Side-chain swaps in a nanobody designed against a DUF2063 protein

The target is a DUF2063 domain-containing protein from Verrucomicrobiaceae.

Target sequence: MTSSEARELSHLLARIGAHLDQSVAFVHDHDTPENFIEYRRAVGKLMGDMFLDVMTPLYHRFPELLPDYLQGPHEIPAAAYLPSFYTPKPVTSTSQERGLEGT

Starting nanobody, numbered sequentially along the chain: QVQLVEYGGGSVQAGGYLRLSCVASGSIGFIVKMGWYRQAPGKERELVASILVSGLTNYADSVKGRFTISRDNAKNTVYLQMNSLKPEDTAVYYCAATLFGLSGTTYWGQGTQVTVSS

All structures and binding effects described here are predicted by computation, not measured in a laboratory.

1. F30V, in CDR1, is expected to reduce affinity relative to the starting design, which serves as the reference. Binder Phe30 lies against Met47, Gly48 and Phe51 of a target helix, whereas the valine variant cannot be placed reliably on the target. The short, branched side chain probably covers too little of this nonpolar surface.

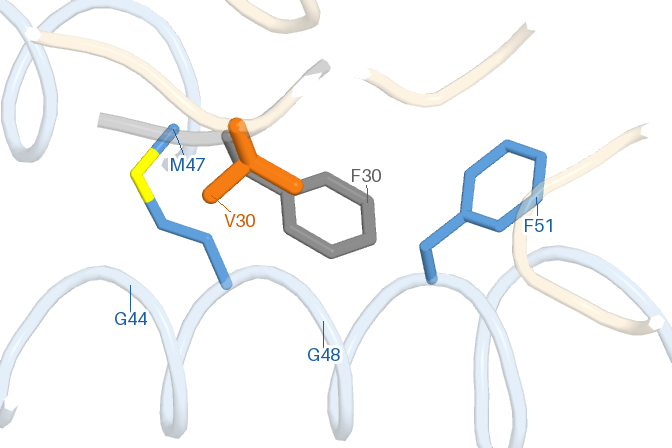
F30V beside target Met47, Gly48 and Phe51, with the old side chain in gray, the new one in orange and target residues in blue. In every panel, a dashed line is a polar contact in that particular model; only those that persist from model to model count as bonds in the text.

2. G26E and K33I, both in CDR1, are together predicted to be damaging. In the reference, the binder's Gly26 backbone hydrogen-bonds to target Arg40, and its Lys33 to the backbone of target Tyr69. The variant has no dependable binding geometry. Glutamate may restrict the loop, and isoleucine cannot donate lysine's hydrogen bond, but the two effects cannot be separated here.

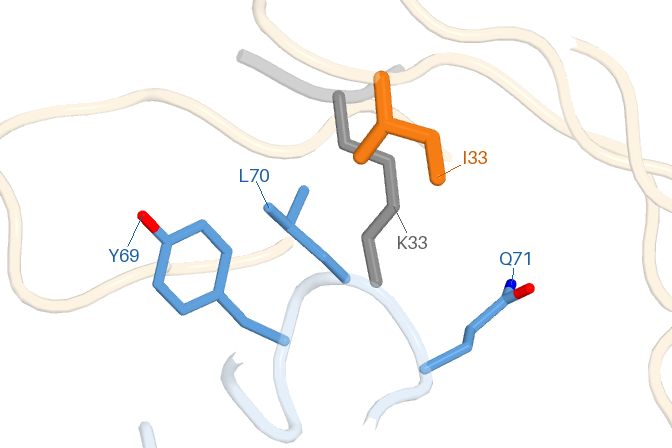
K33I near target Tyr69, Leu70 and Gln71.

3. The CDR1 swap G29A is predicted to be tolerated, with little net change. Binder Gly29 only grazes target Asp21, Val24, Gly44 and Met47, while alanine rests against Val24 and Val43. The nanobody shifts, and its framework Trp108 stops packing against target Glu97. Gain and loss may cancel, and the reference stays.

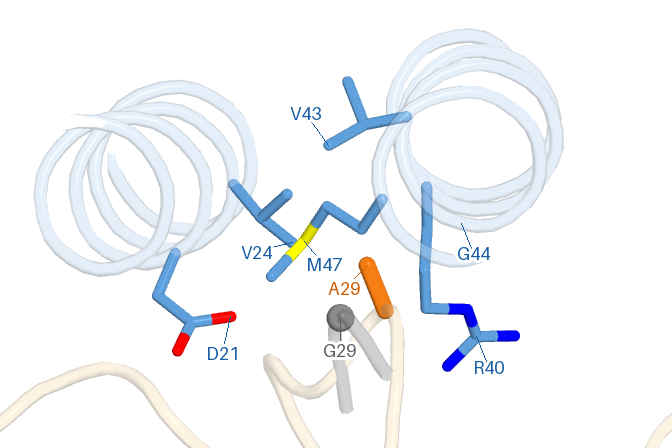
G29A with target Asp21, Val24, Val43 and Met47.

4. Combining V32E in CDR1 with Y107K in CDR3 is expected to hurt. Binder Val32 sits among target Phe51, Tyr69 and Leu70, whereas binder Tyr107 has no persistent contact. The variant's position on the target is uncertain. Placing a carboxylate among hydrophobic side chains is a plausible cause, although the lysine may also contribute.

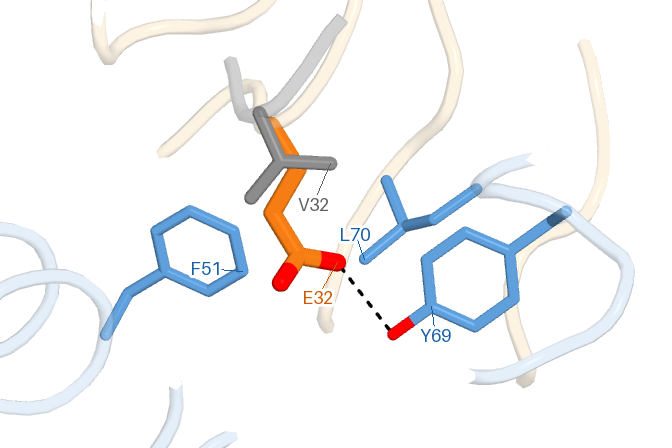
V32E with target Phe51, Tyr69 and Leu70.

5. S50D in CDR2, paired with G101N in CDR3, is expected to reduce affinity. Both original residues make only marginal contact, binder Ser50 with target Gln71 and binder Gly101 with target Gly17 and Ala18. No convincing complex emerges for the variant, and the contacts do not show why. Larger polar groups may be hard to accommodate at either site.

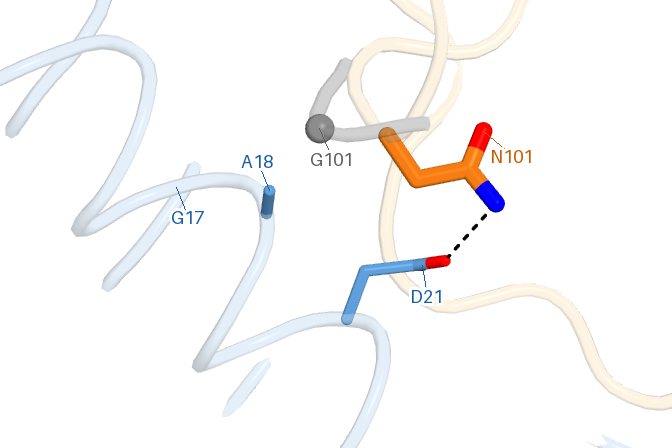
G101N near target Gly17, Ala18 and Asp21.

6. F30W is predicted to be damaging. The phenylalanine's fit against target Met47, Gly48 and Phe51 gives way to an uncertain binding mode. Since both a smaller and a larger side chain fare worse, this site appears to select for shape as well as hydrophobicity.

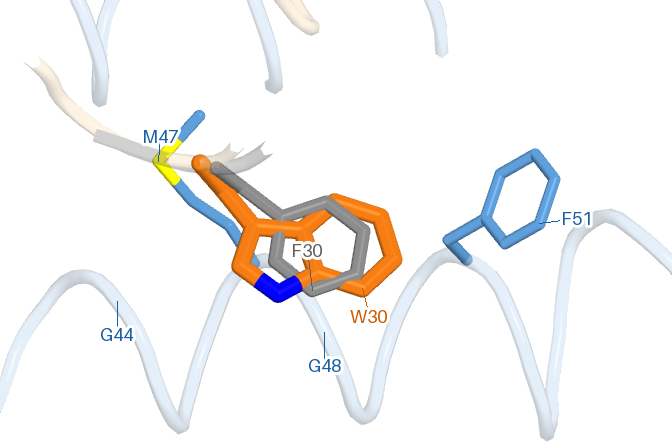
F30W beside target Met47, Gly48 and Phe51.

7. In CDR3, L102I is expected to leave affinity about the same. Binder Leu102 brushes target Asp21, while isoleucine leans on target Tyr81. That nonpolar contact brings no clear benefit, and the swap is not carried forward.

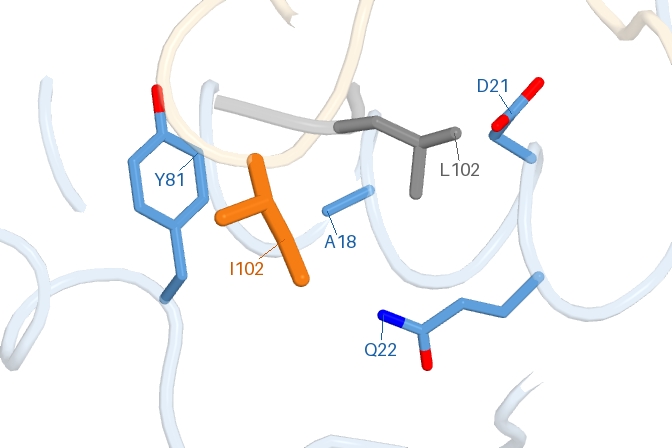
L102I with target Asp21 and Tyr81.

8. L102R and S103A, neighbors in CDR3, are expected to enhance affinity greatly. Where leucine scarcely reaches target Asp21, binder Arg102 packs against it and forms a salt bridge. Binder Ala103 keeps serine's contact with target Tyr81. Elsewhere, binder Gln1 gains contact with target His28 and binder Phe100 with target Phe51, while binder Gly26 loses its hydrogen bond to target Arg40. Charge pairing is the likeliest source of the gain, though neither swap is tested alone. This variant becomes the reference.

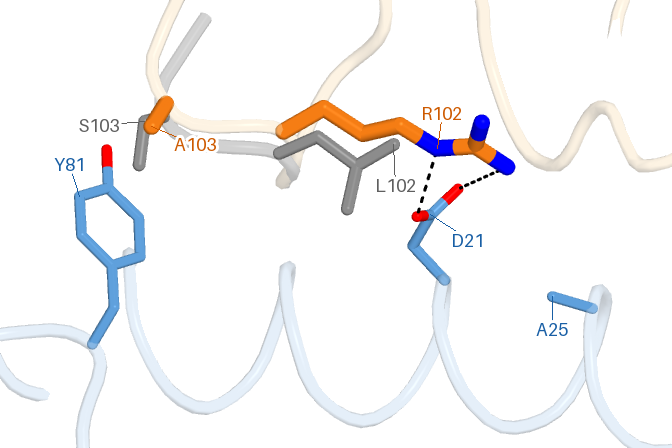
L102R and S103A with target Asp21, Ala25 and Tyr81.

9. G26T with R102G is predicted to be severely damaging. Binder Gly26 now only skims target His28 and Phe36, while binder Arg102 holds the salt bridge to target Asp21. The variant has no well-defined placement. Glycine removes both the charge and the packing at position 102, which fits an important role for arginine, but threonine could also disturb CDR1.

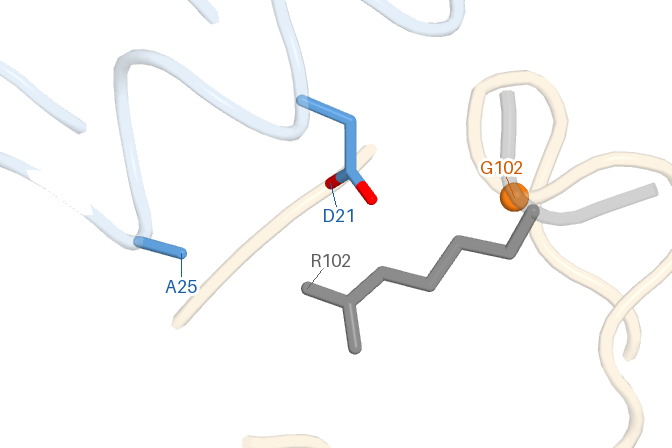
R102G near target Asp21 and Ala25.

10. G29Y in CDR1 and L99V in CDR3 are together expected to reduce affinity sharply. Unlike the lightly touching glycine, binder Tyr29 presses against target Asp21, Val24 and Arg40. Binder Val99 lacks even leucine's faint contact with Asp21. The nanobody moves, and its Gln1 and Ser27 both lose their packing against target His28. The bulky ring may displace CDR1, although the valine's share is unknown.

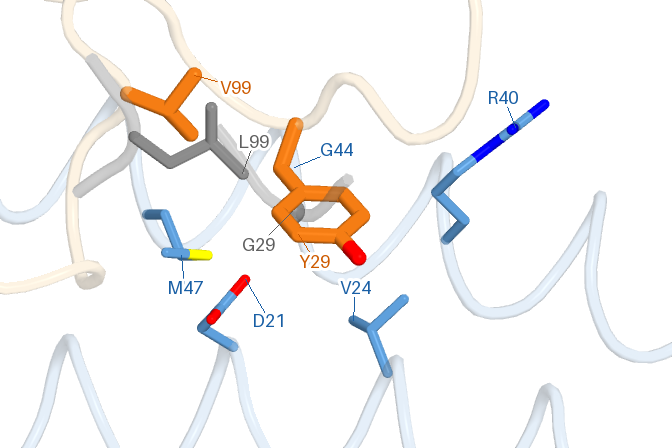
G29Y and L99V with target Asp21, Val24 and Arg40.

11. F30W, now made in the reference carrying Arg102 and Ala103, is expected to hurt. Tryptophan keeps the contacts with target Met47, Gly48 and Phe51 and extends to target Leu52, but binder Gln1 loses contact with target His28. The larger ring may fit only by unsettling other parts of the interface.

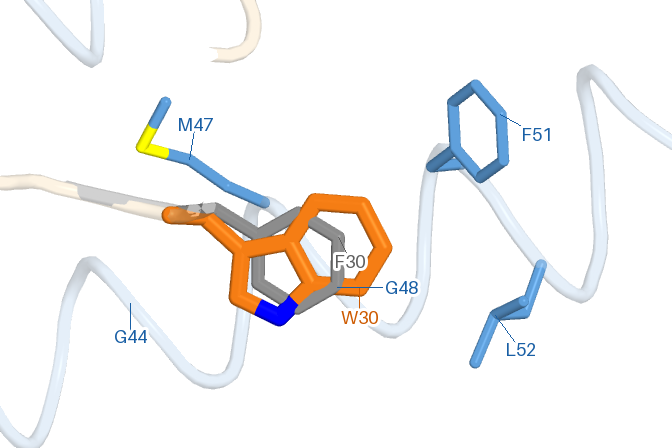
F30W with target Met47, Gly48, Phe51 and Leu52.

12. The CDR1 swap I28F is predicted to be advantageous. Binder Ile28 makes only glancing contact with target Val24 and Arg40, and phenylalanine does little more, also brushing Asp21. However, the nanobody settles differently. Its Gly26 backbone regains the hydrogen bond to target Arg40, its Gly29 backbone forms one to target Asp21, and its Val53 packs against target Leu52, while its Gln1 leaves target His28. The benefit therefore seems indirect, perhaps arising from how the ring positions CDR1. The variant is the new reference.

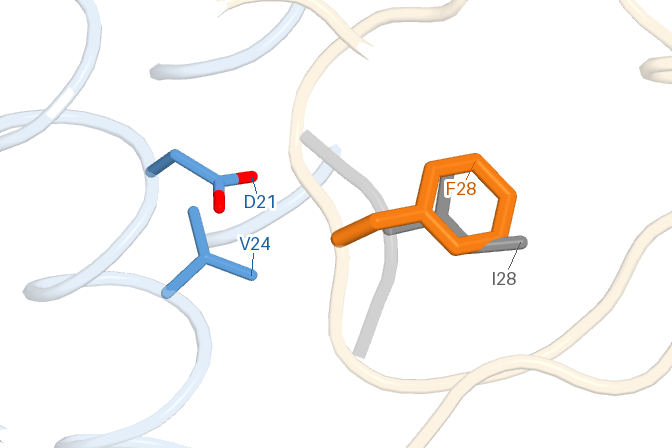
I28F near target Asp21 and Val24.

13. K33I in CDR1 with G101A in CDR3 is expected to help. Binder Ile33 trades lysine's hydrogen bond to the target Tyr69 backbone for nonpolar contact with target Leu70. Binder Ala101 fits against target Gly17 and Asp21, where glycine only skims Gly17 and Ala18. As the nanobody shifts, its Phe100 gains target Tyr69 and its Val32 loses target Leu70. Closer packing at either swapped site could explain the gain, and both swaps enter the reference. K33I is thus compatible with an improved design, which casts suspicion on G26E in variant 2, though the backgrounds differ.

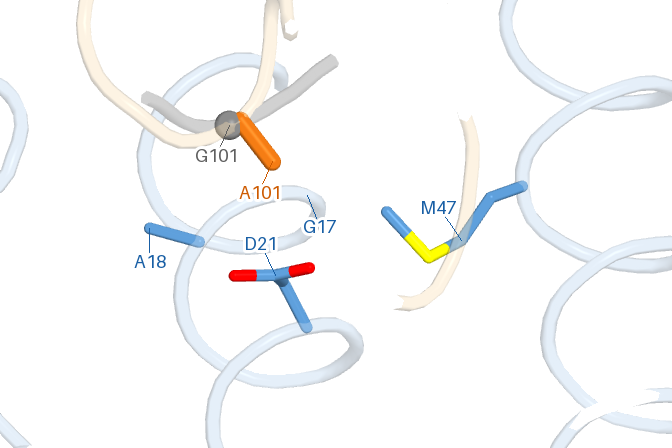
G101A with target Gly17, Ala18 and Asp21.

14. L52F in CDR2 with T98R in CDR3 is predicted to be highly damaging. Binder Phe52 retains leucine's contact with target Leu70. Binder Arg98 packs against target Tyr69, as threonine does, and adds a hydrogen bond to its backbone. These contacts do not explain the loss. Crowding by two larger side chains, or partial burial of the arginine's charge, is possible.

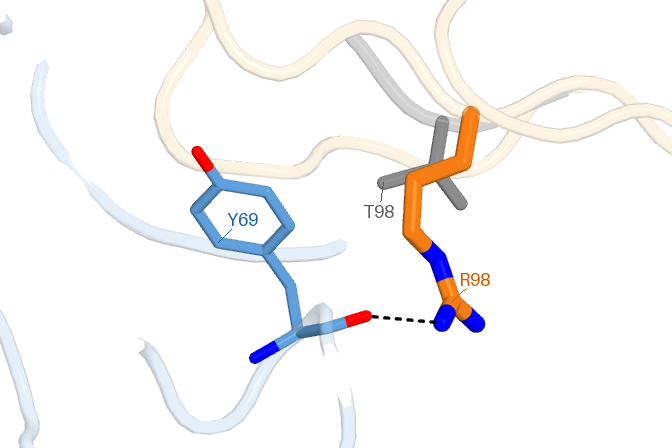
T98R beside target Tyr69.

15. F30Y is expected to reduce affinity. Tyrosine lies against target Met47 and Gly48, just as phenylalanine does in this reference, but binder Phe100 loses contact with target Gly17. The added hydroxyl may suit this nonpolar patch poorly, consistent with a site that prefers phenylalanine's size and character.

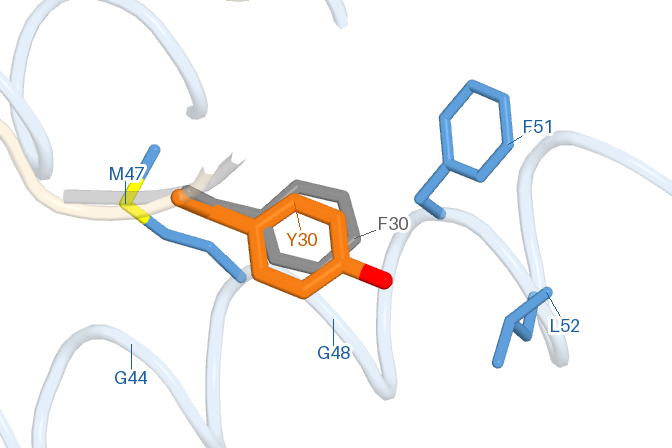
F30Y with target Met47, Gly48 and Phe51.

16. The CDR3 pair F100M and A101Q is predicted to be tolerated, without a clear gain. Binder Met100 keeps the ring's contacts with target Met47, Phe51, Met55 and Tyr69 but gives up Gly17 and Met50. Binder Gln101 retains alanine's contacts with target Gly17 and Asp21 and adds Met47, while binder Val53 loses target Leu52. The longer glutamine may partly offset methionine's reduced coverage. The reference is unchanged.

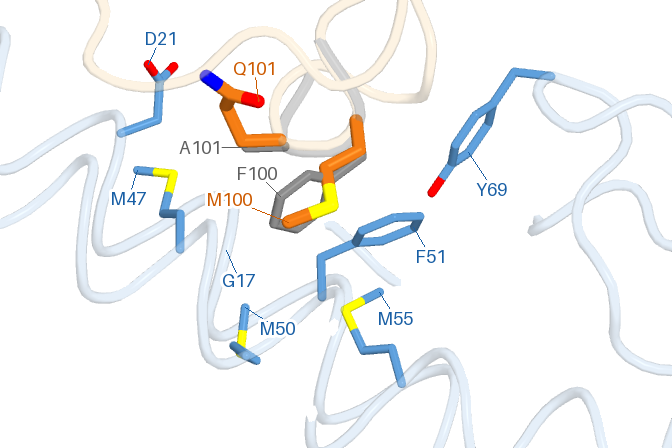
F100M and A101Q with target Gly17, Asp21, Met47, Phe51, Met55 and Tyr69.

The best design is variant 13, which carries I28F, K33I, G101A, L102R and S103A. Its interface is modelled with confidence, and it is expected to bind far better than the starting nanobody.

Final sequence: QVQLVEYGGGSVQAGGYLRLSCVASGSFGFIVIMGWYRQAPGKERELVASILVSGLTNYADSVKGRFTISRDNAKNTVYLQMNSLKPEDTAVYYCAATLFARAGTTYWGQGTQVTVSS

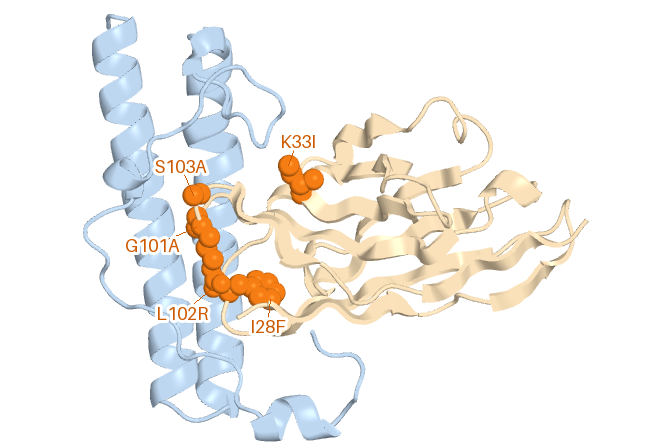
The whole final complex, with the target in pale blue, the binder in pale orange and side chains that differ from the start as orange spheres.

The predictions favor a binder that covers the target's hydrophobic surface and pairs a positive charge with its Asp21. Binder Phe100 spans target Gly17, Met47, Met50, Phe51, Met55 and Tyr69, and methionine is tolerated in its place alongside Gln101. Binder position 30, on target Met47 and Gly48, is more selective, preferring phenylalanine to valine, tryptophan and tyrosine. The binder's aliphatic Val32, Ile33, Leu52 and Val53, together with Thr98, cover target Phe51, Leu52, Tyr69 and Leu70.

Around target Asp21, the favored arrangement is binder Arg102 for the salt bridge and Ala101 for close packing, with Ala103 against target Tyr81. In CDR1, phenylalanine at position 28 appears to support backbone hydrogen bonds from Gly26 to target Arg40 and from Gly29 to target Asp21.

Changes to avoid, each seen only within a paired swap, include removing Arg102, replacing Gly26, placing a bulky ring at 29, introducing charge at 32, enlarging 52 and 98 together, and combining Asp50 with Asn101. Throughout, an extra contact is expected to help only when the rest of the interface accommodates it.